User: The target is large ribosomal subunit protein uL30: MEGVEEKKKEVPAVPETLKKKRRNFAELKIKRLRKKFAQKMLRKARRKLIYEKAKHYHKEYRQMYRTEIRMARMARKAGNFYVPAEPKLAFVIRIRGINGVSPKVRKVLQLLRLRQIFNGTFVKLNKASINMLRIVEPYIAWGYPNLKSVNELIYKRGYGKINKKRIALTDNALIARSLGKYGIICMEDLIHEIYTVGKRFKEANNFLWPFKLSSPRGGMKKKTTHFVEGGDAGNREDQINRLIRRMN

The starting nanobody, numbered sequentially along its chain: QVQLVESGGGLVQPGGSLRLSCAASGFALNLSTLGWFRQDPGKEREFVAALAFADGSTAYADSVKGRFTISRDNAKNTLYLQMNNPKPEDTAVYYCARSRSLLPQYYPGSYDYWGQGTQVTVSS

Modelled complex:
Amino acid sequence: MEGVEEKKKEVPAVPETLKKKRRNFAELKIKRLRKKFAQKMLRKARRKLIYEKAKHYHKEYRQMYRTEIRMARMARKAGNFYVPAEPKLAFVIRIRGINGVSPKVRKVLQLLRLRQIFNGTFVKLNKASINMLRIVEPYIAWGYPNLKSVNELIYKRGYGKINKKRIALTDNALIARSLGKYGIICMEDLIHEIYTVGKRFKEANNFLWPFKLSSPRGGMKKKTTHFVEGGDAGNREDQINRLIRRMN
Amino acid sequence: QVQLVESGGGLVQPGGSLRLSCAASGFALNLSTLGWFRQDPGKEREFVAALAFADGSTAYADSVKGRFTISRDNAKNTLYLQMNNPKPEDTAVYYCARSRSLLPQYYPGSYDYWGQGTQVTVSS
Repeated sequence: MEGVEEKKKEVPAVPETLKKKRRNFAELKIKRLRKKFAQKMLRKARRKLIYEKAKHYHKEYRQMYRTEIRMARMARKAGNFYVPAEPKLAFVIRIRGINGVSPKVRKVLQLLRLRQIFNGTFVKLNKASINMLRIVEPYIAWGYPNLKSVNELIYKRGYGKINKKRIALTDNALIARSLGKYGIICMEDLIHEIYTVGKRFKEANNFLWPFKLSSPRGGMKKKTTHFVEGGDAGNREDQINRLIRRMN
Repeated sequence: QVQLVESGGGLVQPGGSLRLSCAASGFALNLSTLGWFRQDPGKEREFVAALAFADGSTAYADSVKGRFTISRDNAKNTLYLQMNNPKPEDTAVYYCARSRSLLPQYYPGSYDYWGQGTQVTVSS
């Protein structure tokens, strides 16, 4: 037994109550050491699992990019044009404040969880969400976030809803406790679920607190004018990524 | 790359019909508005009709209401303009244009990509 007993001097026999206390401390010390070792091995296994998941996701992302390039190249060789897949993911930023907003627009902004200016949220694109974006189009800037944008948003400004509180995602354990039941145990799982709009996108996205972004560096041109007209409002497609970079 | 290719223009007699087509590619059509504009030499582009692909809503210039019909074929990513009962004043170069707006747009400035145009001539 480690550390419980030291070599004793030749003194009178130790009282039975003291012998029992020494045995109890020895037993508690061994139990603590076994628990500490078990926890160490679990942390090691978990770290390896997370590393393998991240490695797999990087390979997957590379394959997705290469597939898009190959399909476009093959279409050009065959004399056809390539029609890219419909976007599944949007990032939506509120760019107009709360004054003079109609009740219908205010309700839709609340449903999108865009309660304050420069709040941002990921949105799965479907008929219902597109209708919501149509109603609030002058009040938002939105588009199709790339992997870099999703990654940087979540790492720099990622907060989770934990016990109804806004908690910074500084530890993968925070994610695992809330989303572990869906197989989302780390930051990389969360990013992958959001970026690919996976089966559990709704749960992952609802866990994420709406992003609180900064005012864009270099300012805004015209908040109420659509992007096509030289303003910042409306669908910016891939150019949303430039705006994200200025505000993150 | 965004591409808009018009076709179907030509000569038509008053009271006849003609259908213009606009093949679209290189962007999310379901998240866009496509429109038809027309232009006489030396004049500004004039709004004709627009269709928002998200919900199918349409808008028409007053001068063409009841005569022209804008429609789509989602399977072919194609916008159509059916020109019924054309008049000599409908003679122009017709342009297909794309807007990123989810709503029909009336102003040329709301459109960021334009086709090459197709000539429609209505004989007097």

All structures and binding effects here are computed predictions, not experimental measurements.

What happens in the first trial, with arginine in place of Asn30 in the binder's CDR1?

Model: Predicted affinity rises. Asn30 simply rests against the target's Glu86. Arginine keeps that contact, adds a salt bridge to the same glutamate and forms a hydrogen bond to the backbone of the target's Pro87. A long, positively charged side chain probably suits this acidic spot on a target loop. The variant becomes the working design.

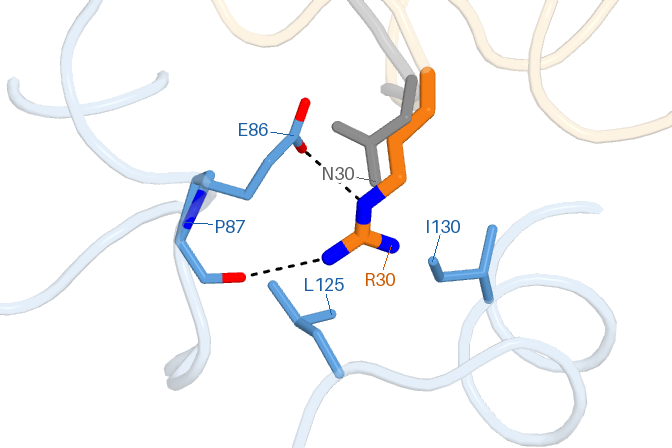
Arginine (orange) in place of the binder's Asn30 (gray), with target residues Glu86, Pro87, Leu125 and Ile130 in blue. Each close-up shows one of several predicted models, with close polar atoms joined by dashes; the text goes by what most predictions agree on, which may be fewer bonds.

User: What about two swaps in CDR3, glycine in place of Arg100 and leucine in place of Ser110?

Model: The pair is far inferior by the score. Beforehand, Arg100 lies against the target's Asn235 and Glu237, while Ser110 only grazes its Val228 and Glu229. The variant cannot be placed reliably on the target, so its contacts are unknown. Glycine removes the arginine side chain and may loosen the loop, but the effects of the two swaps cannot be separated here. Neither is kept.

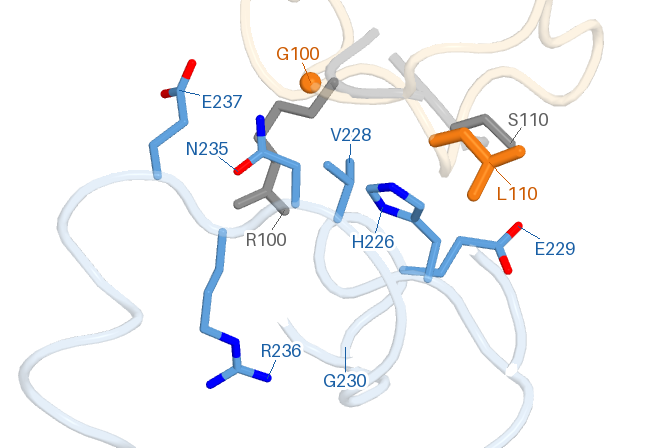
Glycine in place of Arg100 and leucine in place of Ser110, with target residues including Val228, Glu229, Asn235 and Glu237.

User: How does serine in place of the binder's Arg30 fare?

Model: Predicted affinity falls. Serine forms a hydrogen bond to the target's Glu86, but the salt bridge and the bond to the Pro87 backbone are gone. The short, neutral side chain apparently replaces only part of what arginine supplies in this design, so Arg30 stays.

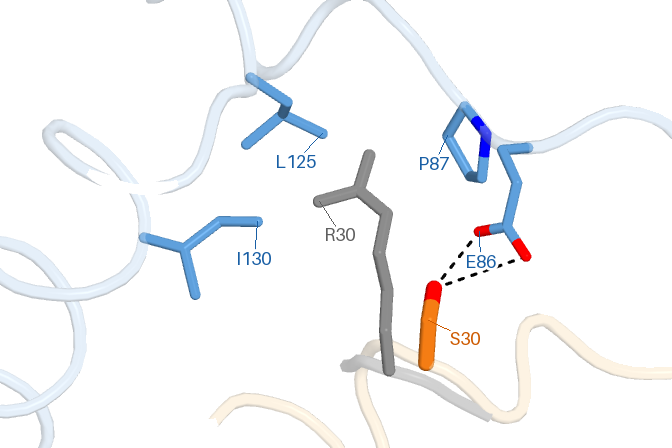
Serine in place of Arg30, with the target's Glu86, Pro87, Leu125 and Ile130.

User: And leucine in place of Ser101, in CDR3?

Model: There is a large fall in predicted affinity. Ser101 makes a hydrogen bond to Glu137 on a target helix, and with leucine no dependable arrangement of the complex emerges. Leucine's side chain cannot make that bond and would bring nonpolar bulk up to a charged group, either of which could explain the loss. The working design keeps Ser101.

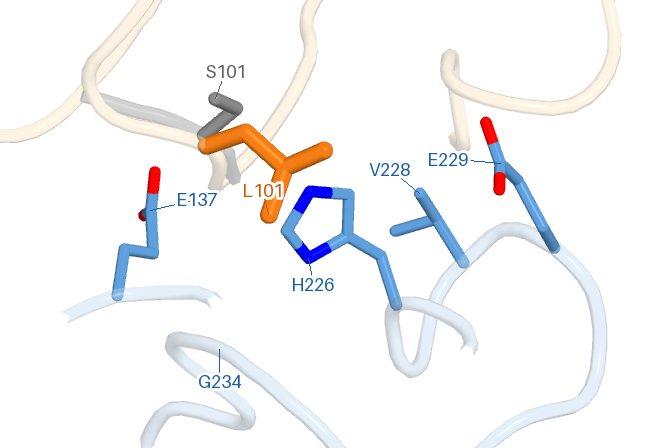
Leucine in place of Ser101, with target residues including Glu137, His226, Val228 and Glu229.

User: What does arginine in place of Leu103 do in the same loop?

Model: This variant is superior by the score. Leu103 leans on the target's Arg134. Arginine instead forms hydrogen bonds to the backbone of Arg134 and Ile135 and lies against Pro138, all in a helical part of the target. The likely benefit is that its tip can donate hydrogen bonds to backbone carbonyls, which leucine's side chain cannot. The working design now carries Arg30 and Arg103.

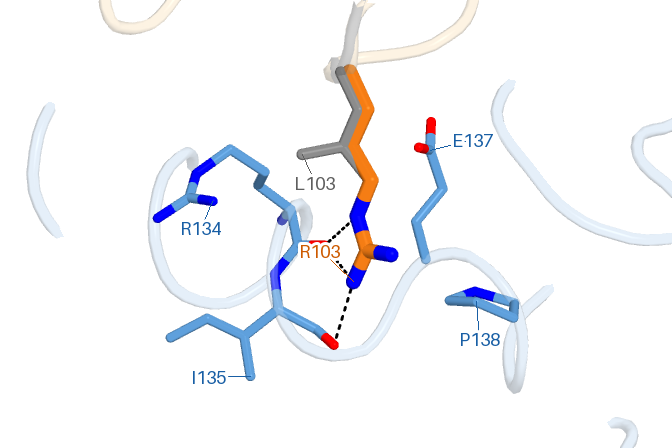
Arginine in place of Leu103, with the target's Arg134, Ile135, Glu137 and Pro138.

User: What about arginine in place of Tyr111, further along CDR3?

Model: By the score, it is inferior. Tyrosine and arginine both just brush the target's Val228. Elsewhere, the binder's Arg103 gains a backbone hydrogen bond to the target's Glu137, and the binder's Tyr106 settles against Glu137 and Pro138. These contacts do not explain the decline. Tyr111 is retained.

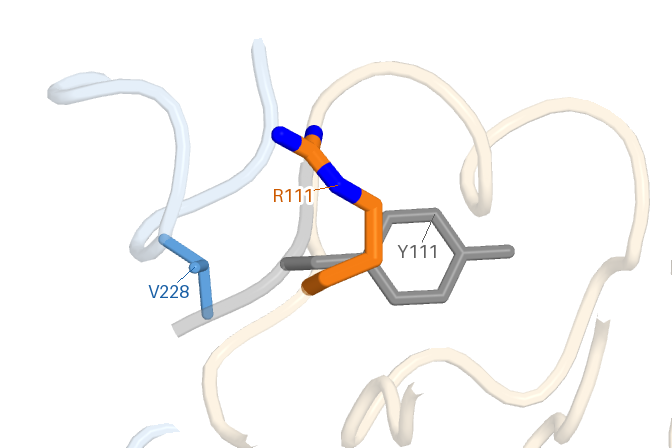
Arginine in place of Tyr111, with the target's Val228.

User: How does the binder respond to asparagine in place of Leu102?

Model: Its predicted affinity falls sharply. This CDR3 leucine nestles among the target's Ile130, Leu133, Arg134 and Trp142, and makes a backbone hydrogen bond to Glu137. The variant has no trustworthy modelled position on the target. Asparagine is similar in size but polar, which suggests that this largely hydrophobic patch needs a nonpolar partner. Leu102 stays.

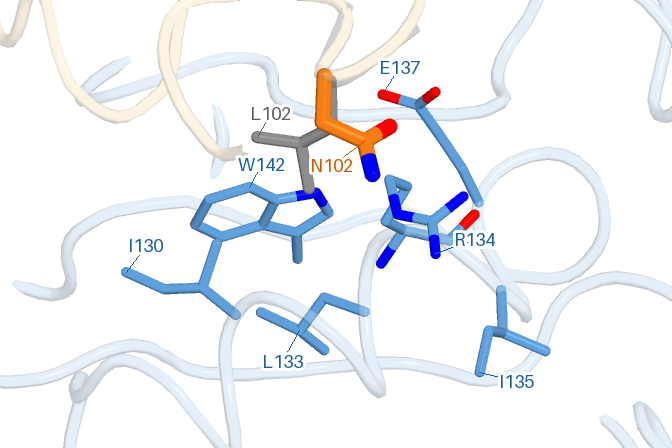
Asparagine in place of Leu102, laid onto the earlier design's pose, with target residues including Ile130, Leu133, Arg134 and Trp142.

User: Back in CDR1, what comes of threonine in place of Ala28?

Model: Predicted affinity is about unchanged. Alanine touches the target's Pro87, and the larger threonine reaches Glu86 as well. The added contact brings no evident benefit, so the working design keeps Ala28.

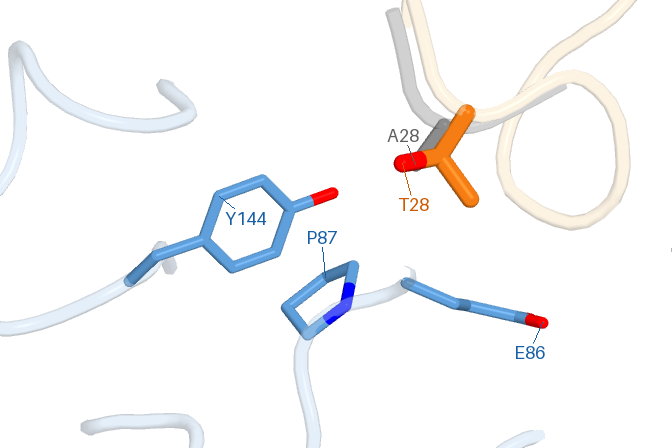
Threonine in place of Ala28, with the target's Glu86, Pro87 and Tyr144.

User: Suppose the binder has tyrosine in place of Arg103 and tyrosine in place of Ser110?

Model: That design is far inferior by the score. Tyr103 rests on the target's Arg134 and Glu137, without arginine's hydrogen bonds to the backbone. Ser110, which in the working design touches the target's Glu229 and forms a hydrogen bond to it, gives way to a ring that only skims His226, Val228 and Glu229. Lost hydrogen bonds are a plausible cause, though either swap could be mainly responsible. Both are dropped.

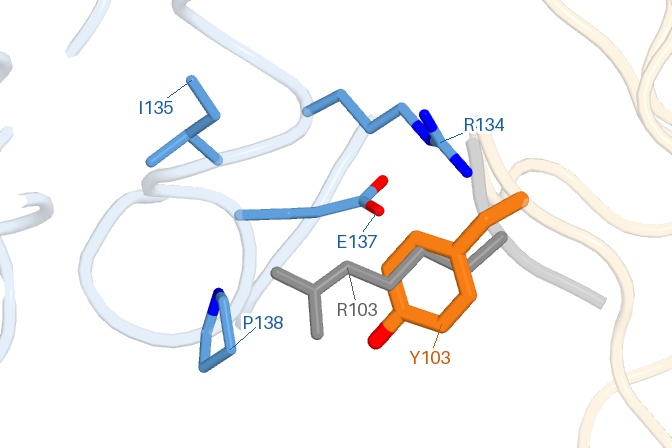
Tyrosine in place of Arg103, with the target's Arg134, Ile135, Glu137 and Pro138.

User: What does serine in place of Arg30 do now that the binder carries Arg103?

Model: This time the result is roughly level by the score. In this model of the working design, Arg30 lies against the target's Glu86 with no salt bridge, and serine offers a hydrogen bond to that residue. Arginine seems to have less to lose than in the earlier trial, so a swap's effect may depend on the rest of the design. Arg30 remains.

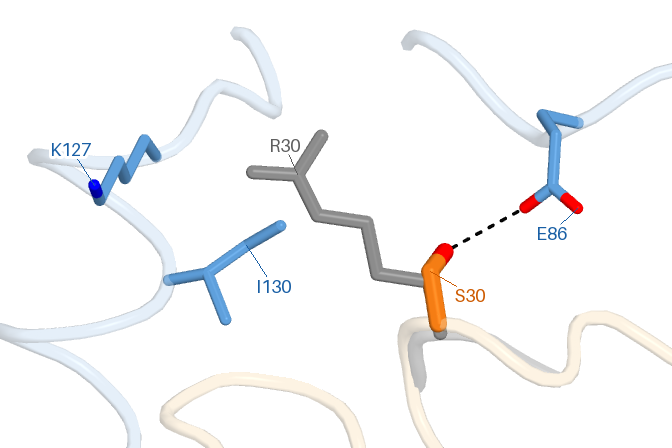
Serine in place of Arg30, with the target's Glu86, Lys127 and Ile130.

User: And leucine in place of Arg30?

Model: With leucine, predicted affinity falls. Arginine's contact with the target's Glu86 dwindles to a glancing touch on Glu86 and Ile130. Leucine has neither arginine's charge nor serine's hydroxyl, so the position probably benefits from a side chain able to engage the glutamate. The swap is not carried forward.

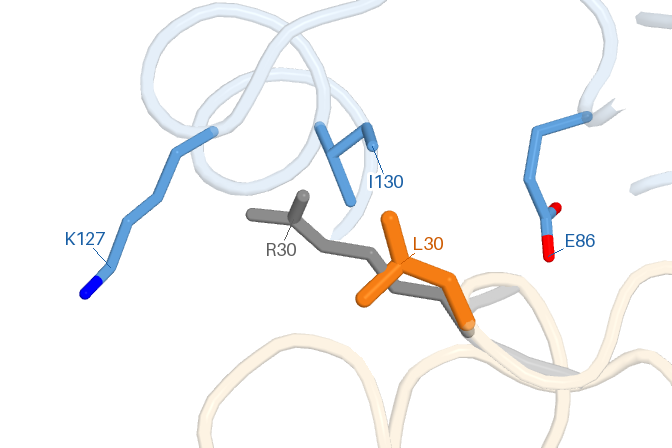
Leucine in place of Arg30, with the target's Glu86, Lys127 and Ile130.

User: What about valine in place of Ala54 in CDR2, together with tyrosine in place of Ser101 in CDR3?

Model: By the score, the combination is greatly inferior. Ala54 has only marginal contact with the target's Ile130, whereas Ser101 has its hydrogen bond to the target's Glu137. The prediction settles on no credible complex for the variant. Given the leucine result at position 101, the bulky tyrosine is a reasonable suspect, but valine may contribute too. The working design is unchanged.

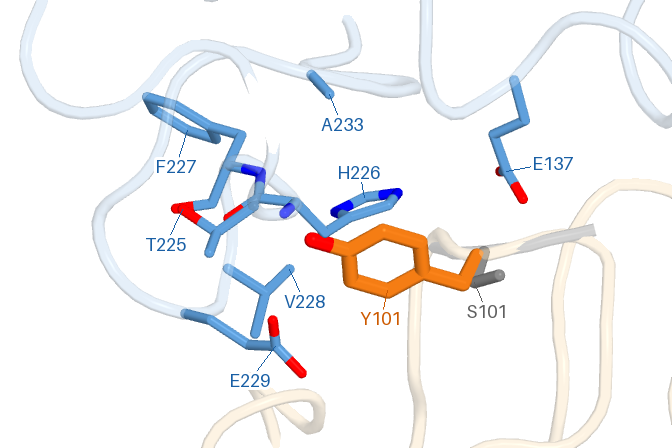
Tyrosine in place of Ser101, laid onto the earlier design's pose, with target residues including Glu137, His226, Phe227 and Val228.

User: How does serine in place of the binder's Arg100 turn out?

Model: Predicted affinity falls steeply. Here Arg100 stretches along the target's Val228, Asn235 and Glu237 and forms a salt bridge with Glu237. Serine still touches Asn235 and makes a hydrogen bond to its backbone, but loses Val228 and Glu237. Arginine's reach and charge therefore appear important, which also fits the earlier trial that included glycine here. Arg100 is kept.

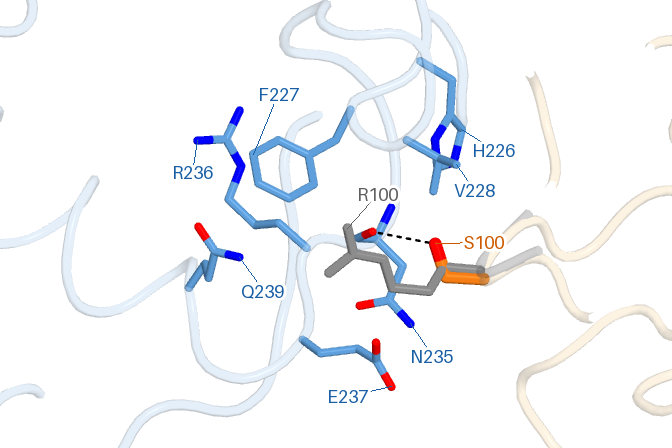
Serine in place of Arg100, with target residues including Phe227, Val228, Asn235 and Glu237.

User: What happens with glutamate in place of Gly109 and glutamate in place of Ser110, both in CDR3?

Model: The pair is superior by the score. Position 109 stays at the fringe, with glycine grazing the target's Val228 and Glu229, and glutamate its Phe227 and Val228. Position 110 changes partners: serine's hydrogen bond to Glu229 goes, and Glu110 lies against the target's His226 and forms a hydrogen bond to the backbone of Phe227. A longer polar side chain may fit this target loop better, although neither swap is tested alone. Both enter the working design.

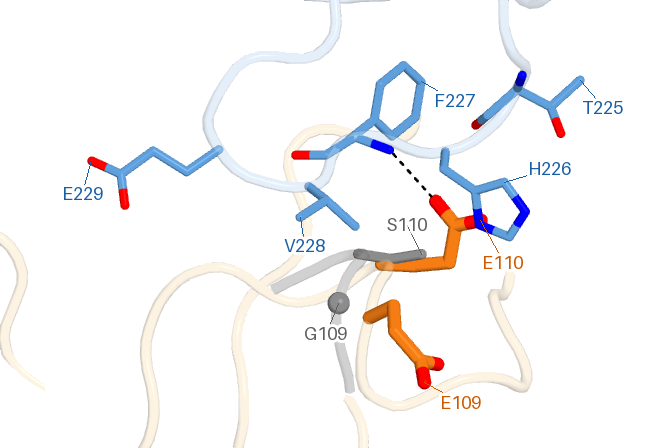
Glutamate in place of both Gly109 and Ser110, with the target's Thr225, His226, Phe227, Val228 and Glu229.

User: Which design is best overall, and what does this target want from a binder?

Model: The best has arginine in place of both Asn30 and Leu103, and glutamate in place of both Gly109 and Ser110. It is far superior to the starting design by the score, and its interface is predicted with moderate confidence.

Its sequence is: QVQLVESGGGLVQPGGSLRLSCAASGFALRLSTLGWFRQDPGKEREFVAALAFADGSTAYADSVKGRFTISRDNAKNTLYLQMNNPKPEDTAVYYCARSRSLRPQYYPEEYDYWGQGTQVTVSS

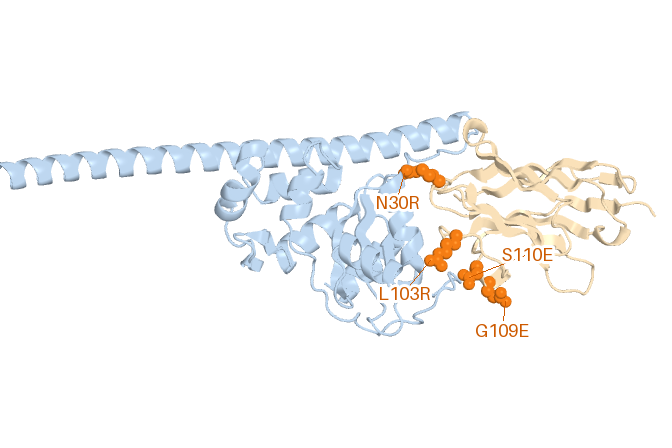
The whole final complex, with the target in pale blue, the binder in pale orange and the side chains that differ from the start as orange spheres.

The predictions favor an interface centered on the binder's CDR3. They call for long, positive Arg100 beside the target's Asn235 and Glu237, small, polar Ser101 bonding to its Glu137, and hydrophobic Leu102 in the patch formed by its Ile130, Leu133 and Trp142. The binder's Arg103 adds hydrogen bonds to the target's backbone at Arg134 and Ile135. Glutamates at binder positions 109 and 110 are favored as a pair, near the target's His226 and Phe227.

In CDR1, arginine is the preferred partner at position 30 for the target's Glu86, though serine about matches it once Arg103 is present. The binder's Leu31 sits against the target's Pro87, Ile130, Trp142 and Tyr144, while the binder's Asp55 and Arg98 form salt bridges with the target's Arg134 and Glu237, respectively. No trial tests how much those residues matter.

The predictions argue against shortening the binder's Arg100, adding bulk at 101, making 102 polar, and placing leucine at 30, arginine at 111, or tyrosines at 103 and 110 together.